The target was an ArsR family transcriptional regulator from Bacillus, or possibly one domain of it, and the binder was a nanobody.

Target sequence: MKCLYTYKKQAEILNKIGHPVRLCILQQLIQRGSCSVTELRNLLGIPQSTTSQHLGVLKSLDIVRCRNEGVMKIYKIYNEEVKRIVTILMKV

Starting nanobody: QVQLQESGGGLVQAGGSLRLSCAASGSIISDVNGTWYRQAPGKQREWVATMSDNGFITYASSVEGRFTLSRDNAKNTVYLQMNSLKPEDTAVYYCNLRRGAGSYWGQGTQVTVSS

Here is the predicted structure of the unmutated complex.
């Protein structure tokens, strides 16, 4: 049934953002527009390696992208539909 | 060097309106994220609203429908229109502009809403 393949990417995106830490990361990126890994670590109160692992998951699905600014990596939400979804969730 | 000046705070009765301004000097306001925070005495700083660098606007649930964020790039200024003010909105309001790793803060402007 072709319907089962139509939503595979969307379902994976929803599955990957459906994690408390990753939702918190996305919330901070919405509220601040962009963040470094160090800023996210400090805001969330978790290890930097853990923060980077969660960012890696989001980056692998093109939900977030980073750019280098000097020695820092600056992340922001790239997927505008994810931004809208998380904004709705922040109101609940 | 970017310098921010907030203005437009003051004393207003509940139900009233104020318009806060955050004027930036030096750097271009385009390609920045503009955020308002507020802090009441003895409380933690609270996020109010953000305009992202692509123009997407997000509000805290406590202010949505009452506050409106806007920007005037020609004047290098971000505005927060606050309507239907409540005593709970009493706080020092801070403007924050972010561009990449840069983060710039204003000095804050007092908003006091009397009942």
């Amino acid at each position: 049934m072709k319907c089962l393949y139509t939503y595979k990417k969307q379902a994976e995106i929803l599955n990957k953002i459906g994690h408390p830490v990753r939702l918190c990361i996305l919330q901070q990126l919405i509220q601040r527009g962009s963040c470094s890994v160090t800023e996210l670590r400090n805001l969330l109160g978790i290890p930097q390696s853990t923060t980077s692992q969660h960012l890696g998951v989001l980056k692998s699905l093109d939900i977030v992208r980073c750019r280098n600014e000097g020695v820092m990596k600056i992340y922001k939400i790239y997927n505008e539909e994810v931004k809208r979804i998380v904004t709705i969730l922040m109101k609940v | 060097q970017v310098q921010l000046q907030e203005s437009g705070g003051g004393l207003v009765q509940a139900g009233g309106s104020l318009r806060l301004s955050c004027a930036a000097s030096g750097s271009i306001i385009s390609d920045v994220n503009g955020t308002w925070y507020r802090q009441a005495p003895g409380k933690q700083r609270e996020w109010v609203a953000t305009m992202s660098d692509n123009g997407f606007i997000t509000y805290a649930s406590s202010v949505e429908g009452r506050f409106t964020l806007s920007r005037d790039n020609a004047k290098n200024t971000v505005y927060l229109q606050m309507n239907s003010l409540k005593p709970e909105d009493t706080a020092v309001y801070y403007c924050n502009l972010r561009r990449g790793a840069g983060s710039y803060w204003g000095q804050g402007t007092q908003v006091t809403v009397s009942s």

Residues are numbered sequentially along each chain rather than by an antibody scheme. All structures and outcomes were computed, and none was confirmed by experiment.

In the starting model, the nanobody's T35 (CDR1) and T50 (CDR2) hydrogen-bonded to the backbone of target Q31, while framework W47 lay against Q31 and M90. CDR2 also reached the target's helical stretch from E80 to T87, and its D53 paired with target K76. In CDR3, R98 formed a salt bridge with target E39, as framework E64 did with target K91. Each design was compared with the baseline, the best sequence up to that point.

## Design 1: F56Y

F56Y in CDR2 came out behind in the prediction. F56 had rested against target K83 and R84, but the tyrosine variant could not be placed reliably, leaving the role of the added hydroxyl unclear.

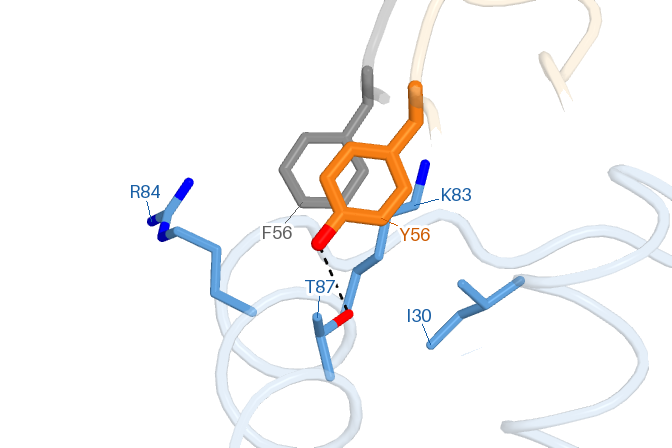
F56Y near target I30, K83, R84 and T87, with the old side chain gray, the new one orange and target residues blue. These views use one predicted model apiece and draw its polar contacts as dashes; the description keeps to bonds found in a majority of the models.

## Design 2: G100V

The CDR3 replacement G100V was predicted to destabilize the complex. G100 had only grazed target S34, R67, E69 and I74. Valine may have crowded the loop or restricted its backbone, although no dependable model emerged to show this.

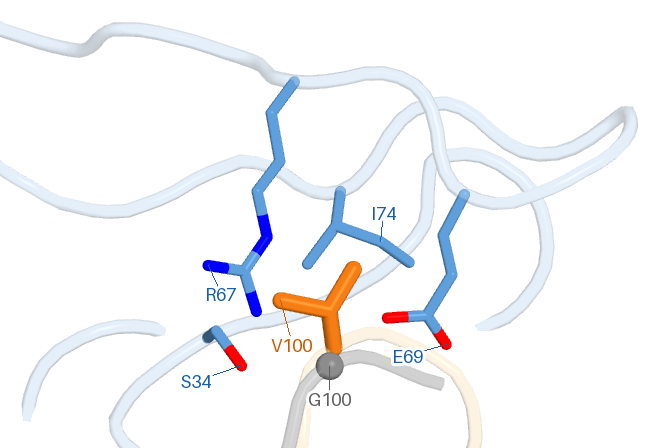
G100V laid onto the earlier pose, with target S34, R67, E69 and I74.

## Design 3: N33W, A101K, G102T

Together, N33W, A101K and G102T fell behind in the prediction. N33 in CDR1 had lain against target R32 and G33, and the A101 backbone had bonded to target E69, whereas G102 had no stable partner. The variant's placement was uncertain, and no single replacement could be blamed.

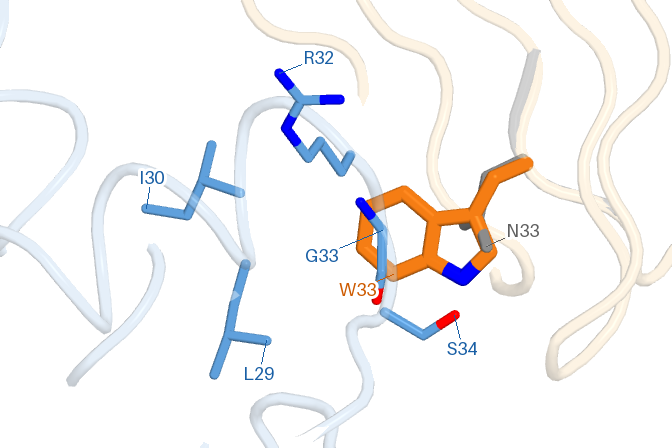
N33W laid onto the earlier pose, with target L29, I30, R32, G33 and S34.

## Design 4: N33Y, T58L, A101S

Combining N33Y, T58L and A101S was predicted to destabilize the complex. T58 in CDR2 had contacted target I30 and T87. Larger side chains at 33 or 58 may have fitted poorly, but the binding geometry was again unresolved.

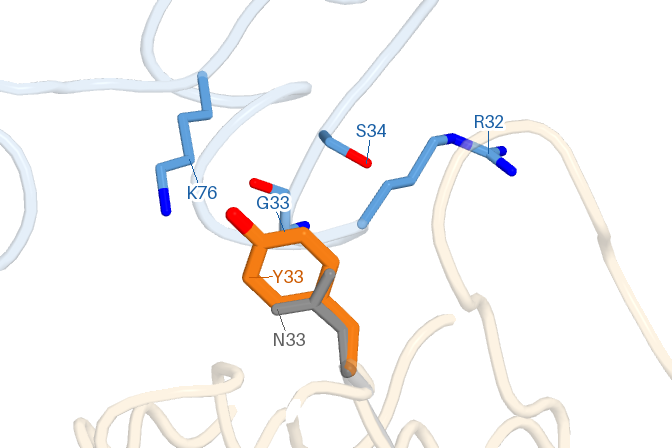
N33Y laid onto the earlier pose, with target R32, G33, S34 and K76.

## Design 5: N54D

N54D in CDR2 came out far ahead in the prediction and became the baseline. Asparagine had hydrogen-bonded to target E80, whereas aspartate formed a salt bridge with target K83. That pairing apparently outweighed the repulsion expected from the nearby, negatively charged E80.

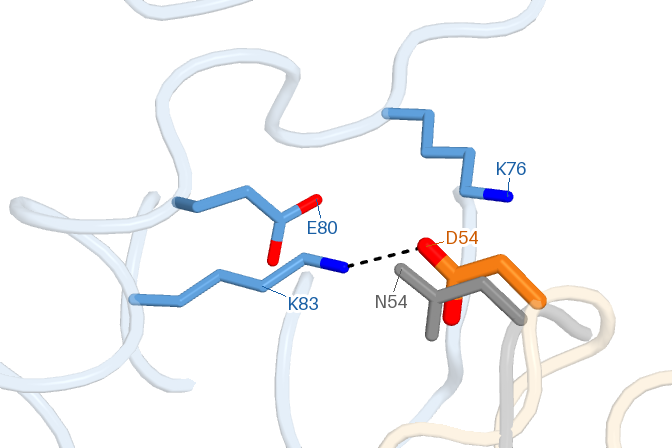
N54D with target K76, E80 and K83.

## Design 6: D54F, F56S, G100N

The prediction put D54F, F56S and G100N behind the baseline. The nanobody shifted, with F54 against target K76, S56 hydrogen-bonded to K83 and N100 to E69. The salt bridges from binder positions 53, 54 and 64 all disappeared, and the new contacts seemingly did not compensate.

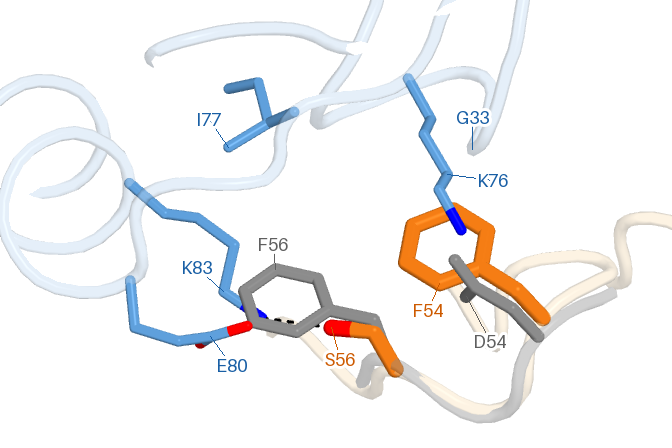
D54F and F56S with target G33, K76, I77, E80 and K83, the old binder laid onto the new pose.

## Design 7: A101Y

A101Y in CDR3 was predicted to destabilize the complex. Like alanine in the baseline, tyrosine touched target M72, but the backbone hydrogen bond to target E69 was lost, which may explain the setback.

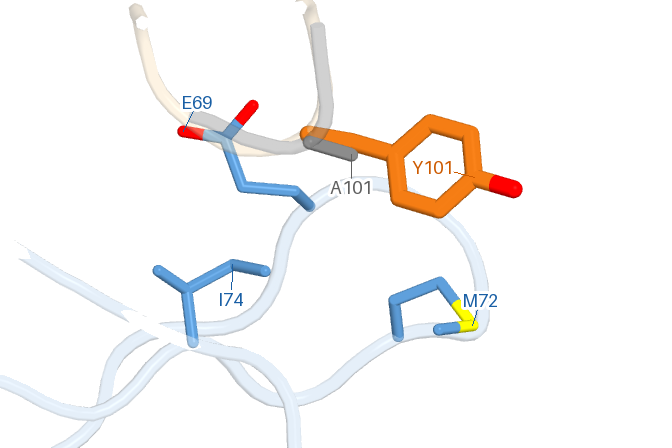
A101Y with target E69, M72 and I74.

## Design 8: T58V, A101Y, G102H

T58V, A101Y and G102H came out about level in the prediction and were not retained. Valine, similar in shape to threonine, preserved contact with target I30 and T87, while H102 found no lasting partner. Here Y101 kept the backbone bond to target E69 and lay against E69, M72 and I74, suggesting that tyrosine was tolerable when that bond survived.

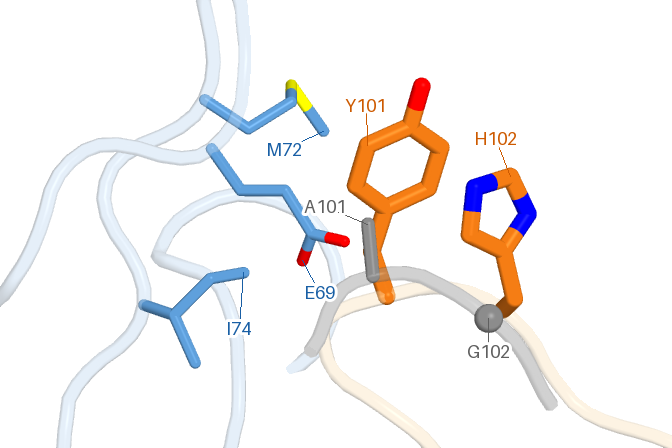
A101Y and G102H with target E69, M72 and I74.

## Design 9: F56L, G100P, G102S

With F56L, G100P and G102S, the nanobody came out behind in the prediction. Its pose shifted, bringing P100 against target M72 and I74, while L56 only brushed E80 and K83 and S102 stayed unengaged. Loss of the bridge between binder D54 and target K83 plausibly contributed.

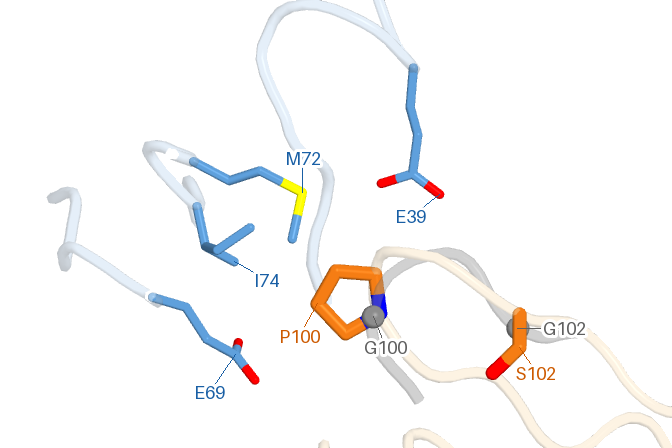
G100P and G102S with target E39, E69, M72 and I74, the old binder laid onto the new pose.

## Design 10: F56L

Alone, F56L was predicted to destabilize the complex greatly. Leucine still touched target K83, so the contacts did not explain the size of the effect. A flat aromatic ring may cover the lysine's hydrocarbon stem better, or attract its positive charge.

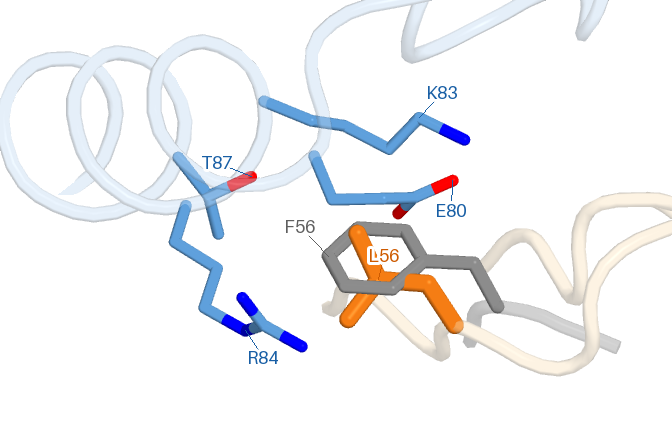
F56L with target E80, K83, R84 and T87.

## Design 11: F56Y

Repeated with D54 present, F56Y left predicted stability about unchanged and was not kept. Tyrosine maintained the contact with target K83, reached R84 and hydrogen-bonded to T87, for no net benefit. The contrast with design 1 suggested that tolerance of tyrosine depended on neighboring residues.

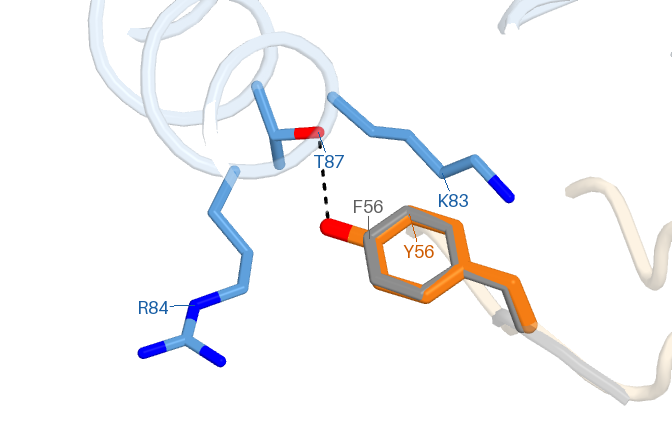
F56Y with target K83, R84 and T87.

## Design 12: S52M

S52M in CDR2 was predicted to stabilize the complex and was carried forward. Serine had scarcely reached target K83, whereas methionine settled against I30, G33 and K83. Its long, flexible, nonpolar side chain probably filled spare room, even though binder T58 lost contact with target T87.

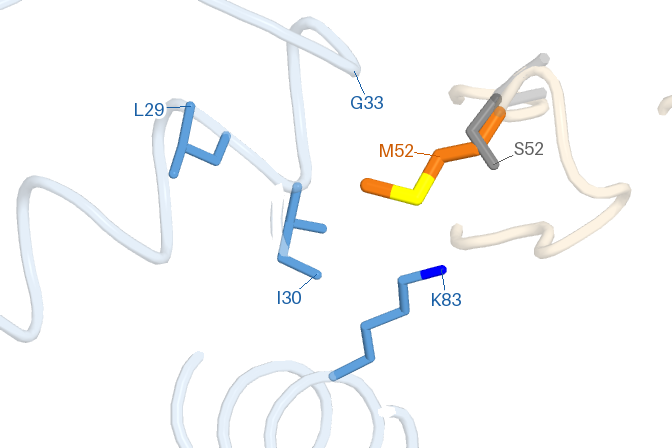
S52M with target L29, I30, G33 and K83.

## Design 13: D54R

D54R fell far behind in the prediction. The salt bridge with target K83 vanished, and arginine formed no lasting contact, even with the oppositely charged E80. This supported the inference that position 54 gained most from complementing K83.

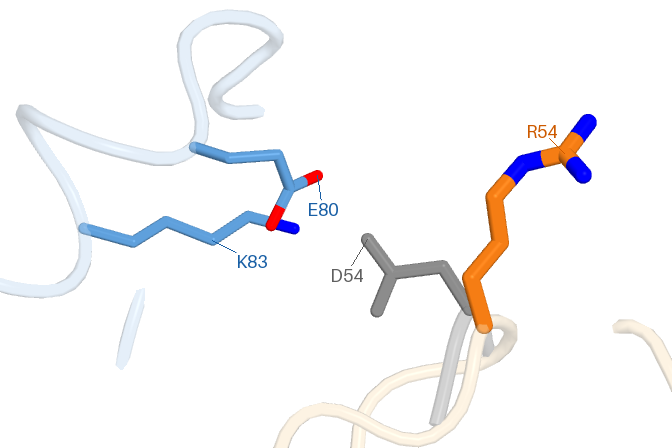
D54R with target E80 and K83.

## Design 14: I28T, G34L, S103N

I28T and G34L in CDR1, with S103N in CDR3, came out ahead in the prediction and entered the baseline. None of these positions steadily contacted the target before or after. Binder W47 gained a hydrogen bond to the target Q31 backbone, while R98 lost one to the R32 backbone. The benefit was presumably indirect and could not be assigned to one replacement.

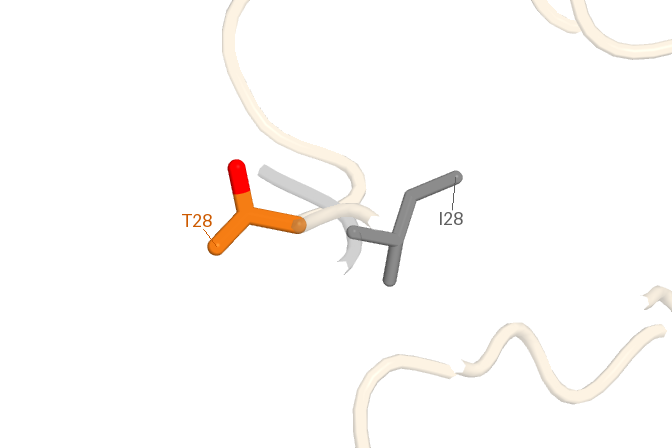
I28T, with the old binder laid onto the new pose and no target residue close enough to draw.

## Design 15: T50A

A large destabilization was predicted for T50A in CDR2. Threonine had both rested against target Q31 and hydrogen-bonded to its backbone. Alanine, smaller and lacking a hydroxyl, only skimmed I30 and Q31, so the lost bond and looser fit were the likely causes.

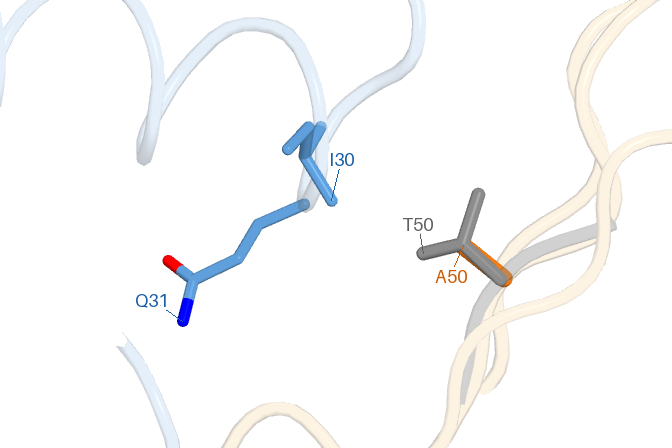
T50A with target I30 and Q31.

## Design 16: T35K, F56Q, T58Y

T35K, F56Q and T58Y together came out far behind in the prediction. They removed the hydroxyl bonded to the target Q31 backbone and the ring against K83 and R84, and added bulk beside I30. Any of these could have mattered, and no trustworthy placement was obtained.

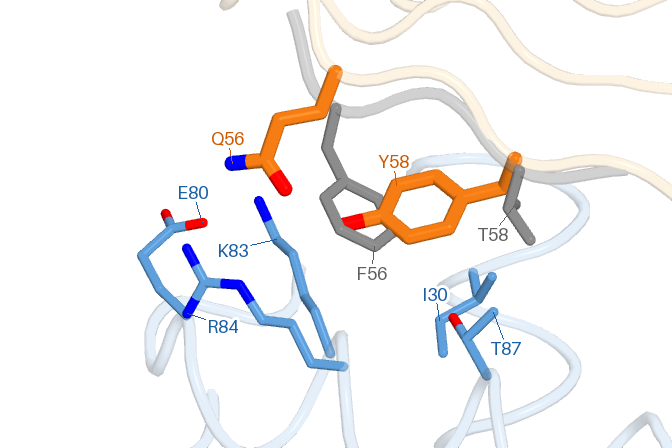
T58Y and F56Q laid onto the earlier pose, with target I30, E80, K83, R84 and T87.

## Final design and target preferences

Design 14 was the best overall, carrying I28T, G34L, S52M, N54D and S103N. It came out far ahead of the start in the prediction, with moderate confidence in the modelled interface.

Final nanobody: QVQLQESGGGLVQAGGSLRLSCAASGSTISDVNLTWYRQAPGKQREWVATMMDDGFITYASSVEGRFTLSRDNAKNTVYLQMNSLKPEDTAVYYCNLRRGAGNYWGQGTQVTVSS

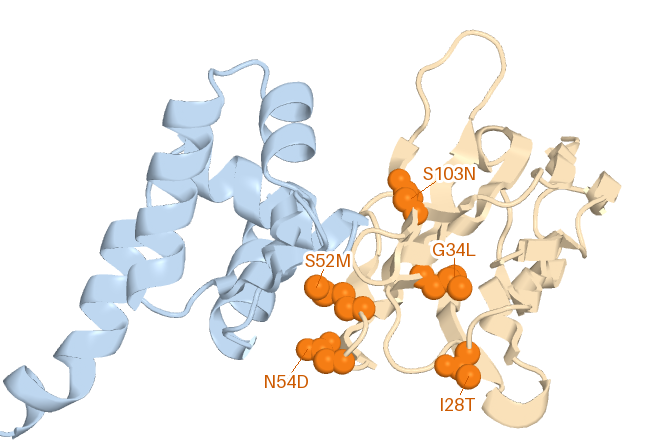
The final complex, with the target pale blue, the binder pale orange and side chains that differ from the start as orange spheres.

The predictions favored a binder built around two sites on the target. At Q31, they favored hydrogen bonds to the backbone from binder T35, T50 and W47, of which only T50 was tested alone. At K83, they favored an acidic side chain at binder position 54, an aromatic ring at 56 and a flexible nonpolar methionine at 52. The final model also retained salt bridges from binder D53, E64 and R98 to target K76, K91 and E39, and the A101 backbone bond to E69.

The predictions most clearly disfavored alanine at 50, arginine at 54 and leucine at 56. Every design that replaced G100 or put a large aromatic residue at 33 also fell behind, although most of those carried other replacements. Added bulk was favored where it appeared to fill a gap, as at 52, but extra contacts at 56 and 101 brought no predicted gain.